# Tuning a minibinder against an Alveolata dehydrogenase domain

The target is a 3-hydroxyacyl-CoA dehydrogenase C-terminal domain-containing protein from Alveolata.

Target sequence: MGKTCSTSRDTPGFIANRILMPYINEAIFALYENVGTAEDIDKTMKLGTNVPMGPLTLADFVGLDTCLAIMNVLHNDLGDSKYRPCPLLVNYVNAGFLGRKSGRGFYEY

Starting binder: GEELSEEEKEELYEEVDYIAVDVVKDYYEENGDEYYEEYEETAKILVSLVRLIADAKLAAGLGPEYGYYDPDYYYELAKEMLDELMSLRR

A model of the two together, with the target as the first chain:
Amino acid sequence: MGKTCSTSRDTPGFIANRILMPYINEAIFALYENVGTAEDIDKTMKLGTNVPMGPLTLADFVGLDTCLAIMNVLHNDLGDSKYRPCPLLVNYVNAGFLGRKSGRGFYEY
Amino acid sequence: GEELSEEEKEELYEEVDYIAVDVVKDYYEENGDEYYEEYEETAKILVSLVRLIADAKLAAGLGPEYGYYDPDYYYELAKEMLDELMSLRR
């Protein structure tokens, strides 16, 4: 068995990633489906939920490669298609648009 | 790369928390005012955000070989995140 067969399930960070990454992935689906622009989506979530940062801005800080890796783990481990990474996320990572660290993600930096 | 032990993860989280608090402290000292309640709220938000990113890197299997446990990485990340948070107040 692999030495990394489980995540840190007993930390608050595991819970946040279990919920937060699917939330970010849904925001990416909204962008992919033209529900709104990246700015519209982030502004709506900031104003509507009083969060300090919108999901697409946060994704660019986390790193899109990191988001993709986590969505793949969730998708493989839980076996439900609702955890599939958004094709737009996959395309951005393949194009080298990884977020702040690469100079571009859902925004340009 | 080997996965961090639970003790090493706890040490990383503690270091990340100190970095975030220090970044906020430096920001408020440079601006020359005491923002007692605003300072504490800002520090709590930044600590939470930086820790969340550290958790994501660990969950993604990204570790020491990628430099993501390097204090300098988290210091620059915390500074950029704080700049973003503070831009809404100006």

Every structure and outcome here is a computed prediction, with no confirmation from experiment.

## 1. Should G1W + A60F + E80M + M81Y go into affinity maturation?

Prediction: No; the combination seems to undermine binding severely.

In the starting binder, A60 rests against target T66 and I70, E80 against target F61, and M81 against target M53 and F61. G1 has no lasting contact. The variant cannot be placed reliably on the target. The larger rings at 60 and 81 may crowd the interface, but no single mutation can be blamed.

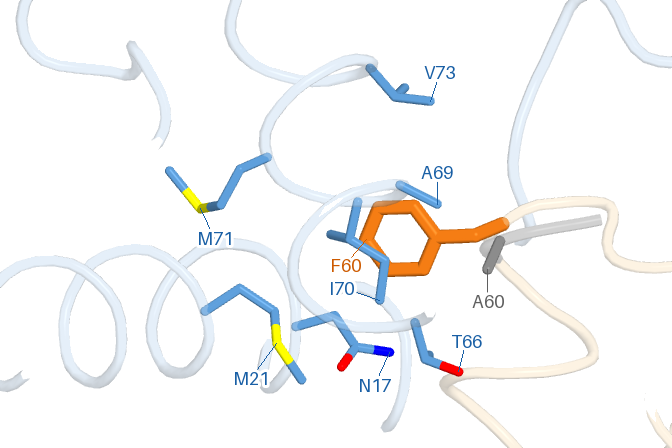
A60F laid onto the earlier design's pose, with the old side chain gray, the new one orange and target residues, including T66 and I70, blue. Dashes in these pictures mark polar contacts in a single prediction; a bond that most other predictions lack is treated as absent in the text.

## 2. Does D55S + L88D retain less affinity than the starting binder?

Prediction: No, it is expected to hold more.

On the binder's second helix, S55 keeps the hydrogen bond that D55 makes to the backbone of target G13, without carrying a charge. On the third helix, D88 turns leucine's packing against target K46 into a salt bridge. Binder Y13 also gains a hydrogen bond to target D10. Either mutation could be responsible, and both enter the working design.

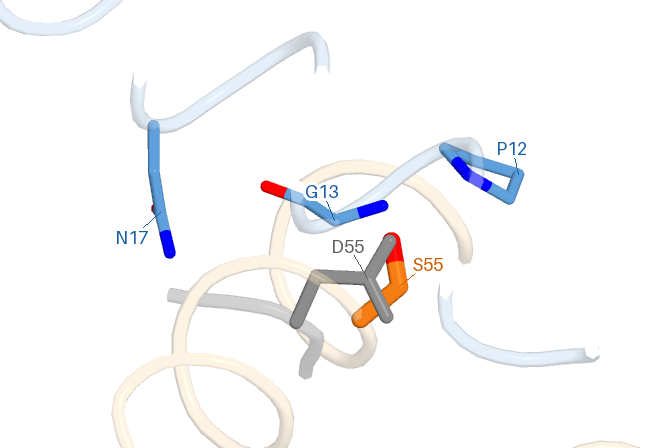
D55S beside target P12, G13 and N17.

## 3. How should E10P + Y66P + L77Q + L85K rank against the working design?

Prediction: Far below it in modelled binding.

The mutations remove binder E10's salt bridge to target R9 and replace Y66, which leans on target D65. They also put polar groups where binder L77 meets target F61 and binder L85 meets target P52 and M53. No dependable arrangement emerges. Lost hydrophobic packing and a proline in the first helix are both plausible causes.

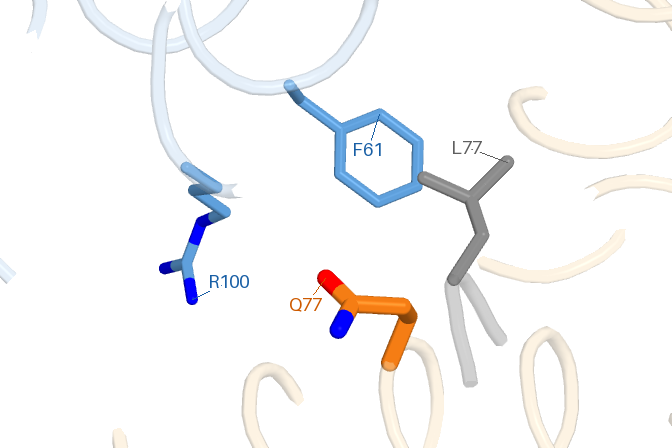
L77Q with target F61 and R100.

## 4. Does K57R + L77R + M81H + E84R belong in affinity maturation?

Prediction: No; binding is expected to weaken sharply.

In the working design, K57 hydrogen-bonds to the backbone of target V62, while L77, M81 and E84 surround target F61. Binder E84 also forms a salt bridge with target R100. The variant's placement is uncertain, but arginines probably make poor neighbors for a hydrophobic patch bordered by positive charge.

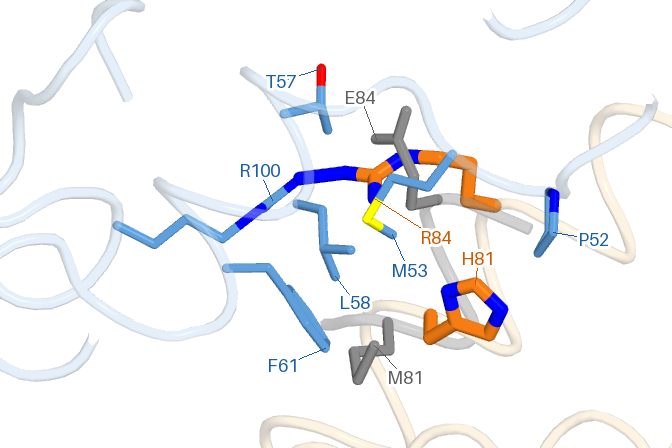
E84R and M81H with target M53, T57, F61 and R100.

## 5. Does I45V + L62A keep less affinity than the working design?

Prediction: No, its computed affinity is about the same.

Binder V45 still reaches target P52, as isoleucine does. Shortening the binder's loop residue L62 gives up its contact with target T66, but binder A60 now touches that threonine and may compensate. The working design is unchanged.

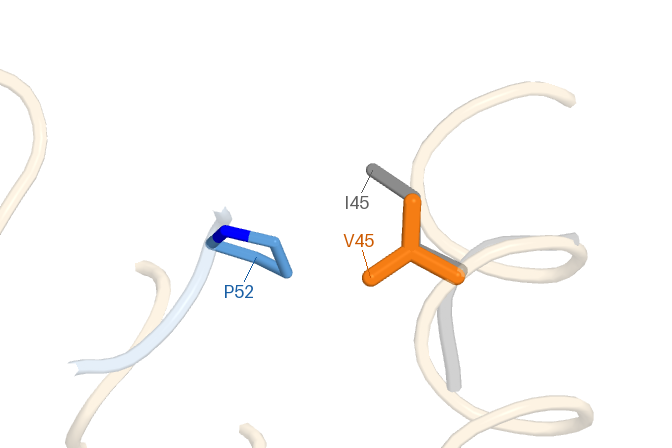
I45V next to target P52.

## 6. Where does Y13Q + I45L rank relative to the working design?

Prediction: Roughly level in expected binding.

Binder Y13 lies against target R9 and hydrogen-bonds to target D10, whereas Q13 holds on to neither. Binder L45 preserves the contact with target P52, and binder Y66 gains one with target T66. The Y13 contacts appear dispensable in this setting. Neither mutation is kept.

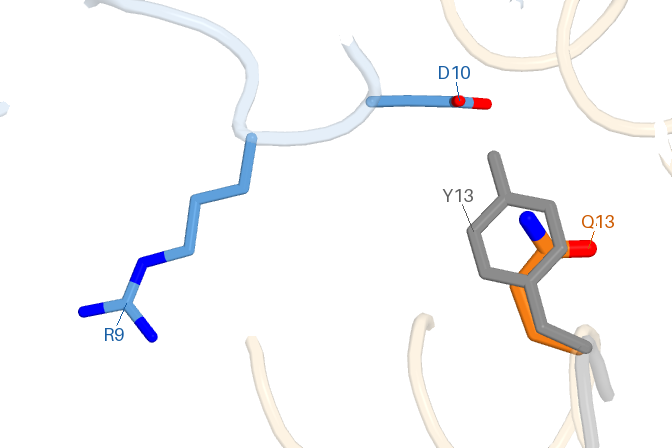
Y13Q with target R9 and D10.

## 7. Should E10K + E80R + M81V + E84K enter affinity maturation?

Prediction: No; the set seems to reduce binding.

Reversing the charges at binder positions 10 and 84 removes the salt bridges to target R9 and R100. Binder R80, V81 and K84 all still touch target F61, but positions 81, 84 and 85 lose target M53. Covering F61 alone is apparently not enough, and both the charges and the shorter side chain at 81 may contribute.

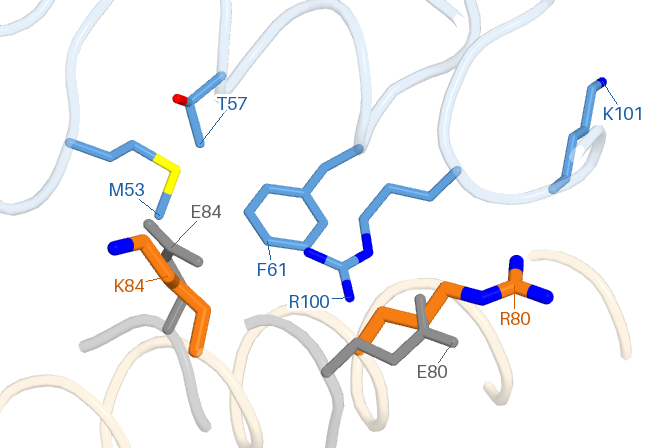
E84K and E80R with target M53, F61, R100 and K101.

## 8. Does E10D + Y13F retain less affinity than the working design?

Prediction: No, it is expected to retain about as much.

Although shorter than glutamate, binder D10 maintains the salt bridge to target R9. Binder F13, lacking tyrosine's hydroxyl, loses the hydrogen bond to target D10 and only grazes target R9. As in variant 6, that bond seems to matter little. The working design stays as it is.

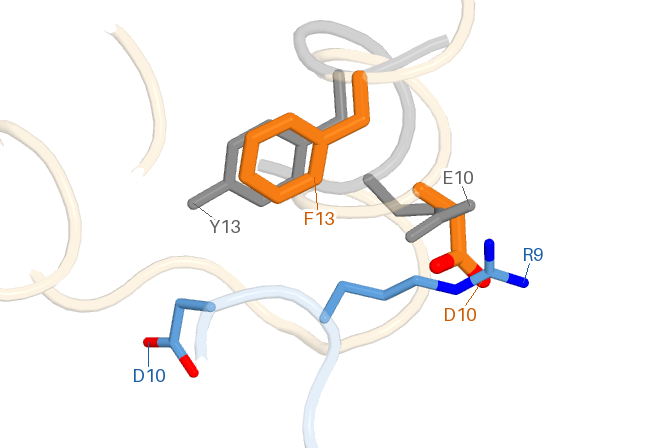
Binder mutations Y13F and E10D near target R9 and D10.

## 9. How does E6F + K9E + E10D + L77F rank against the working design?

Prediction: Below it in computed binding.

The mutated first-helix residues make no stable contact, so the salt bridge to target R9 disappears, along with binder Y13's hydrogen bond to target D10. Binder F77 meets target F61, as leucine does. Since E10D keeps its salt bridge in variant 8, the accompanying mutations may explain its loss here.

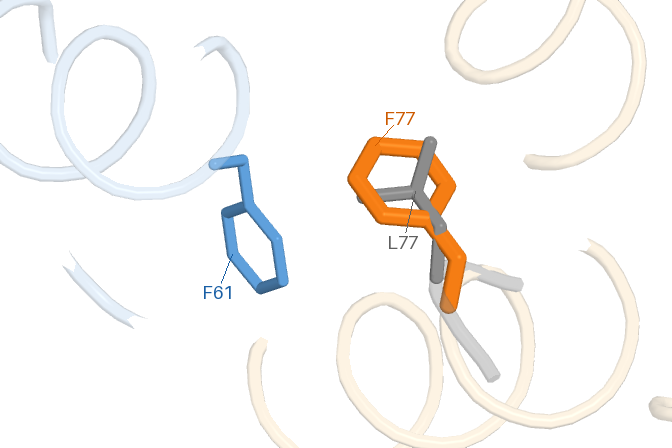
L77F beside target F61.

## 10. Should K57N + A59I + Y75R + E80D go into affinity maturation?

Prediction: Yes; together they seem to boost binding.

Binder position 59 trades alanine's contact with target G13 for isoleucine's with target N17. Binder N57 hydrogen-bonds to target T66, replacing lysine's bond to the backbone of target V62. Binder D80 stays against target F61 and R100, and position 75 remains out of contact.

Binder A60 and L62 also pick up contacts with target T66 and D65, respectively, suggesting a closer fit around the end of the second helix. All four mutations join the working design.

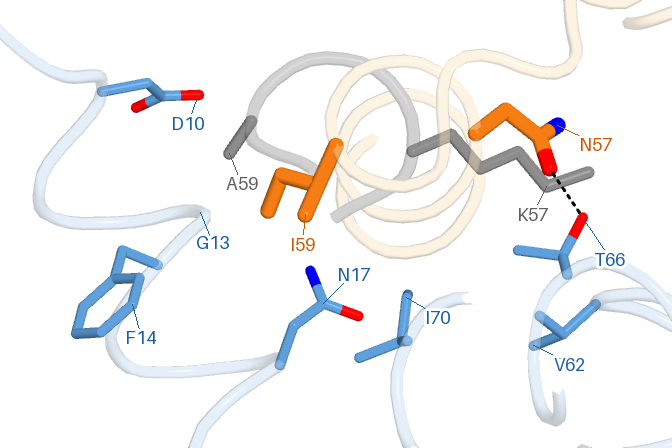
A59I and K57N with target G13, N17, V62 and T66.

## 11. Does L49K + I53V + I59P + M81A hold less affinity than the working design?

Prediction: Yes, it is expected to hold far less.

Binder I53 normally sits against target F61 and V62, and binder M81 against target M53 and F61. Both shrink here, while L49K brings charge near target M53 and L58, and I59P puts a helix breaker beside target N17. The variant has no convincing bound position, plausibly because so much hydrophobic surface is disturbed at once.

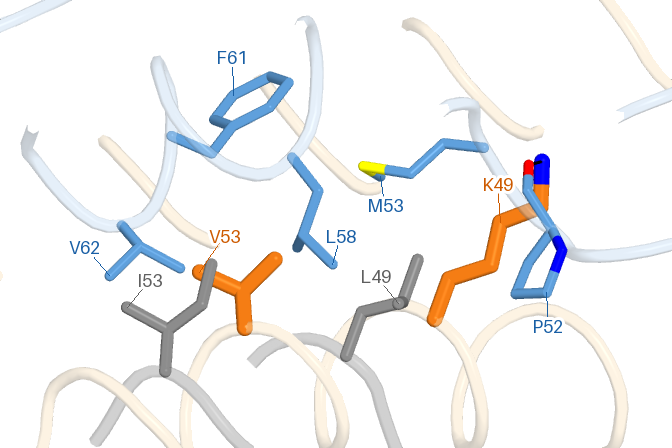
I53V and L49K with target M53, L58, F61 and V62.

## 12. Where should D17E + P71L rank beside the working design?

Prediction: About level in modelled binding.

Neither binder position engages the target consistently, before or after mutation, which fits the lack of effect. The pair is not adopted.

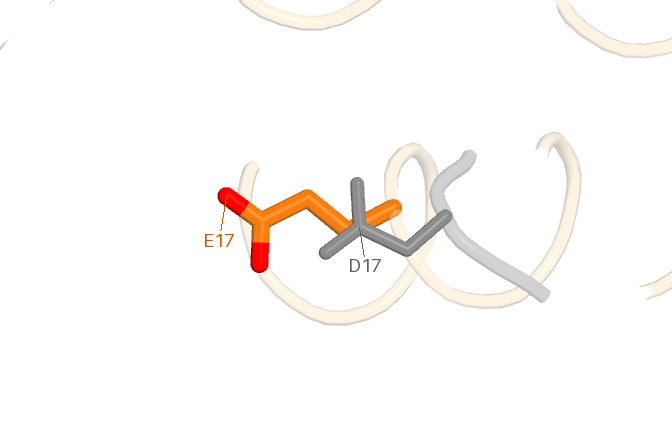
D17E, with no target residue near enough to draw.

## 13. Is L58I + P71L worth taking into affinity maturation?

Prediction: Optional; binding seems unaffected.

Binder position 58 lies between interface residues, yet neither leucine nor isoleucine there makes a lasting contact. Consecutive side chains in a helix point in different directions, so neighbors can have very different roles. Position 71 again stays clear of the target, and neither mutation is kept.

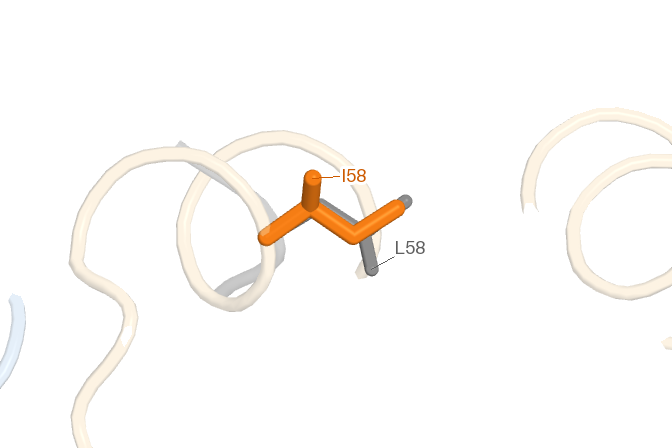
L58I, with no target residue within drawing range.

## 14. Does L52I + A56K + I59H + Y73D retain less affinity than the working design?

Prediction: Yes, its computed affinity is much lower.

Binder A56 lightly brushes target N17, M21, V62, T66 and I70. Lysine presses into this largely hydrophobic site and hydrogen-bonds to target N17, but the binder shifts. Its position 52 loses target A16, 59 loses target N17, 57 and 60 lose target T66, and 73 no longer skims target F61.

The lysine may be wedging the helix out of place, though it is never tested alone. A residue can gain contacts while the interface around it deteriorates.

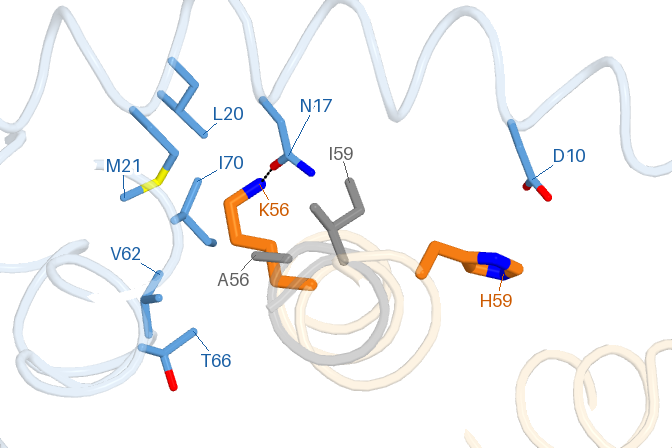
A56K and I59H with target N17, M21, V62, T66 and I70.

## 15. How should D17E + E34Y + K44R + G63P rank against the working design?

Prediction: Above it in expected binding.

None of these binder positions has a stable target contact in either form. Elsewhere, binder R51 gains a salt bridge and S55 a hydrogen bond to target D10, and binder I59 reaches target F14, while binder N57 loses its hydrogen bond to target T66.

The effect looks indirect, and the contacts do not reveal which mutation causes it. Proline might stiffen the loop after the second helix, whereas D17E shows no benefit in variant 12. All four are carried forward.

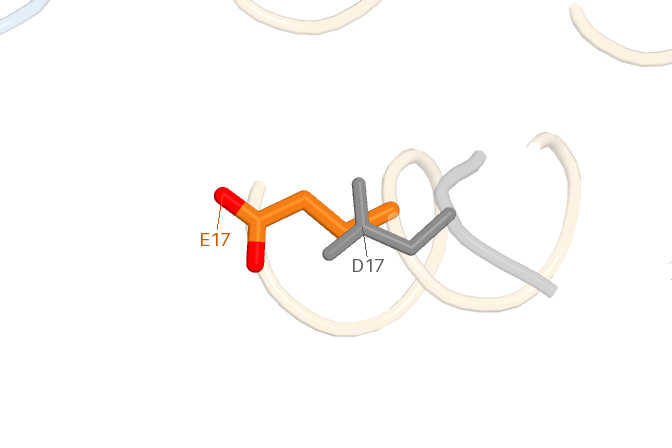
D17E in this variant, with no target residue close enough to show.

## 16. Should N57K + D80E enter affinity maturation?

Prediction: No; the pair seems to weaken binding.

Both mutations restore starting residues. Binder K57 hydrogen-bonds to target T66 and the V62 backbone, and binder E80 gains a salt bridge to target R100. However, the lysine sits near the positively charged target K101, binder S55 loses its bond to target D10, and binder L62 leaves target D65. These costs may outweigh the new bonds. The working design keeps N57 and D80.

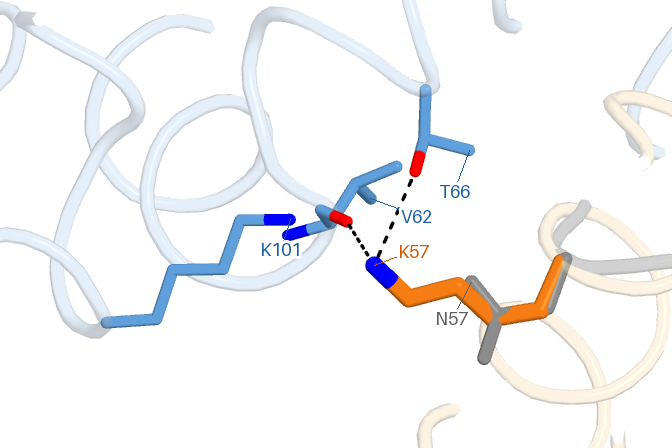
N57K with target V62, T66 and K101.

## 17. Does E3D + N57S + L77I + M81W keep less affinity than the working design?

Prediction: Yes, it is expected to keep far less.

Binder W81 adds target L58 to methionine's contacts with target M53 and F61, but binder I77 only grazes F61. Binder S57 remains marginal, and position 3 stays out of contact. Meanwhile, binder L52 loses a backbone hydrogen bond to target N17, I59 loses target I70, and E84 loses target T57. The bulky tryptophan may prop the surfaces apart, although its effect is not isolated. The variant is set aside.

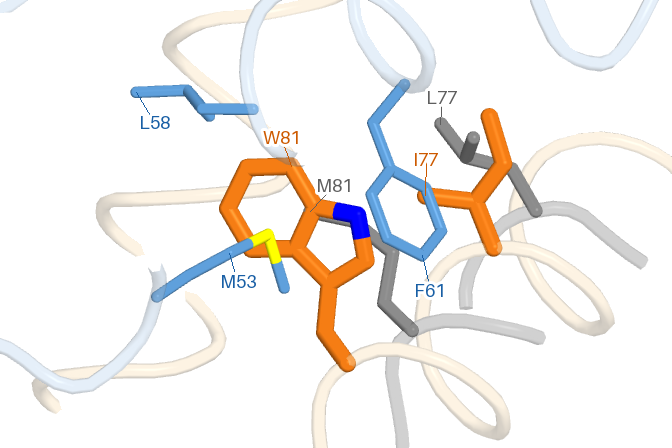
M81W and L77I with target M53, L58 and F61.

## What this target wants from a binder

The best design is variant 15, predicted to bind far better than the start. It carries D17E + E34Y + K44R + D55S + K57N + A59I + G63P + Y75R + E80D + L88D.

Final binder: GEELSEEEKEELYEEVEYIAVDVVKDYYEENGDYYYEEYEETARILVSLVRLIASANLIAGLPPEYGYYDPDYYRELAKDMLDELMSDRR

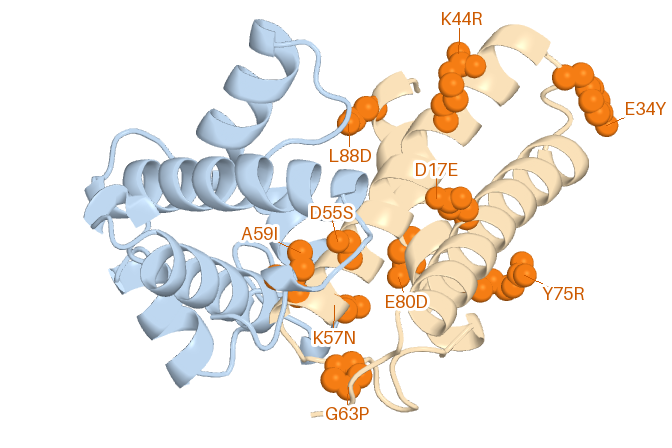
The final complex, with the target pale blue, the binder pale orange and side chains that differ from the start as orange spheres.

The predictions favor a hydrophobic center built from medium-sized, nonaromatic side chains. On the binder's second helix, L52 meets target A16 and L20, I53 meets target F61 and V62, and I59 spans target F14, N17 and I70. On the third, L77, M81 and L85 cover the target patch formed by P52, M53 and F61. Binder position 45, against target P52, appears to accept isoleucine, valine or leucine.

Around this center, the predictions favor complementary charges and compact polar groups. Binder E84 pairs with target R100, binder R51 pairs with target D10, and binder S55 hydrogen-bonds to target D10, N17 and the G13 backbone. Binder N57 and D80 together are preferred over lysine and glutamate. The edges look more flexible: binder Y13 seems replaceable, and the earlier salt bridges from binder E10 and D88 are not among the final contacts.

Because the mutations come in groups, the warnings are inferences. The predictions lean against bulky replacements for binder A56 and A60, against shrinking M81 or giving it a ring, against positive charge facing target F61, R100 and K101, and against prolines in helical positions that touch the target.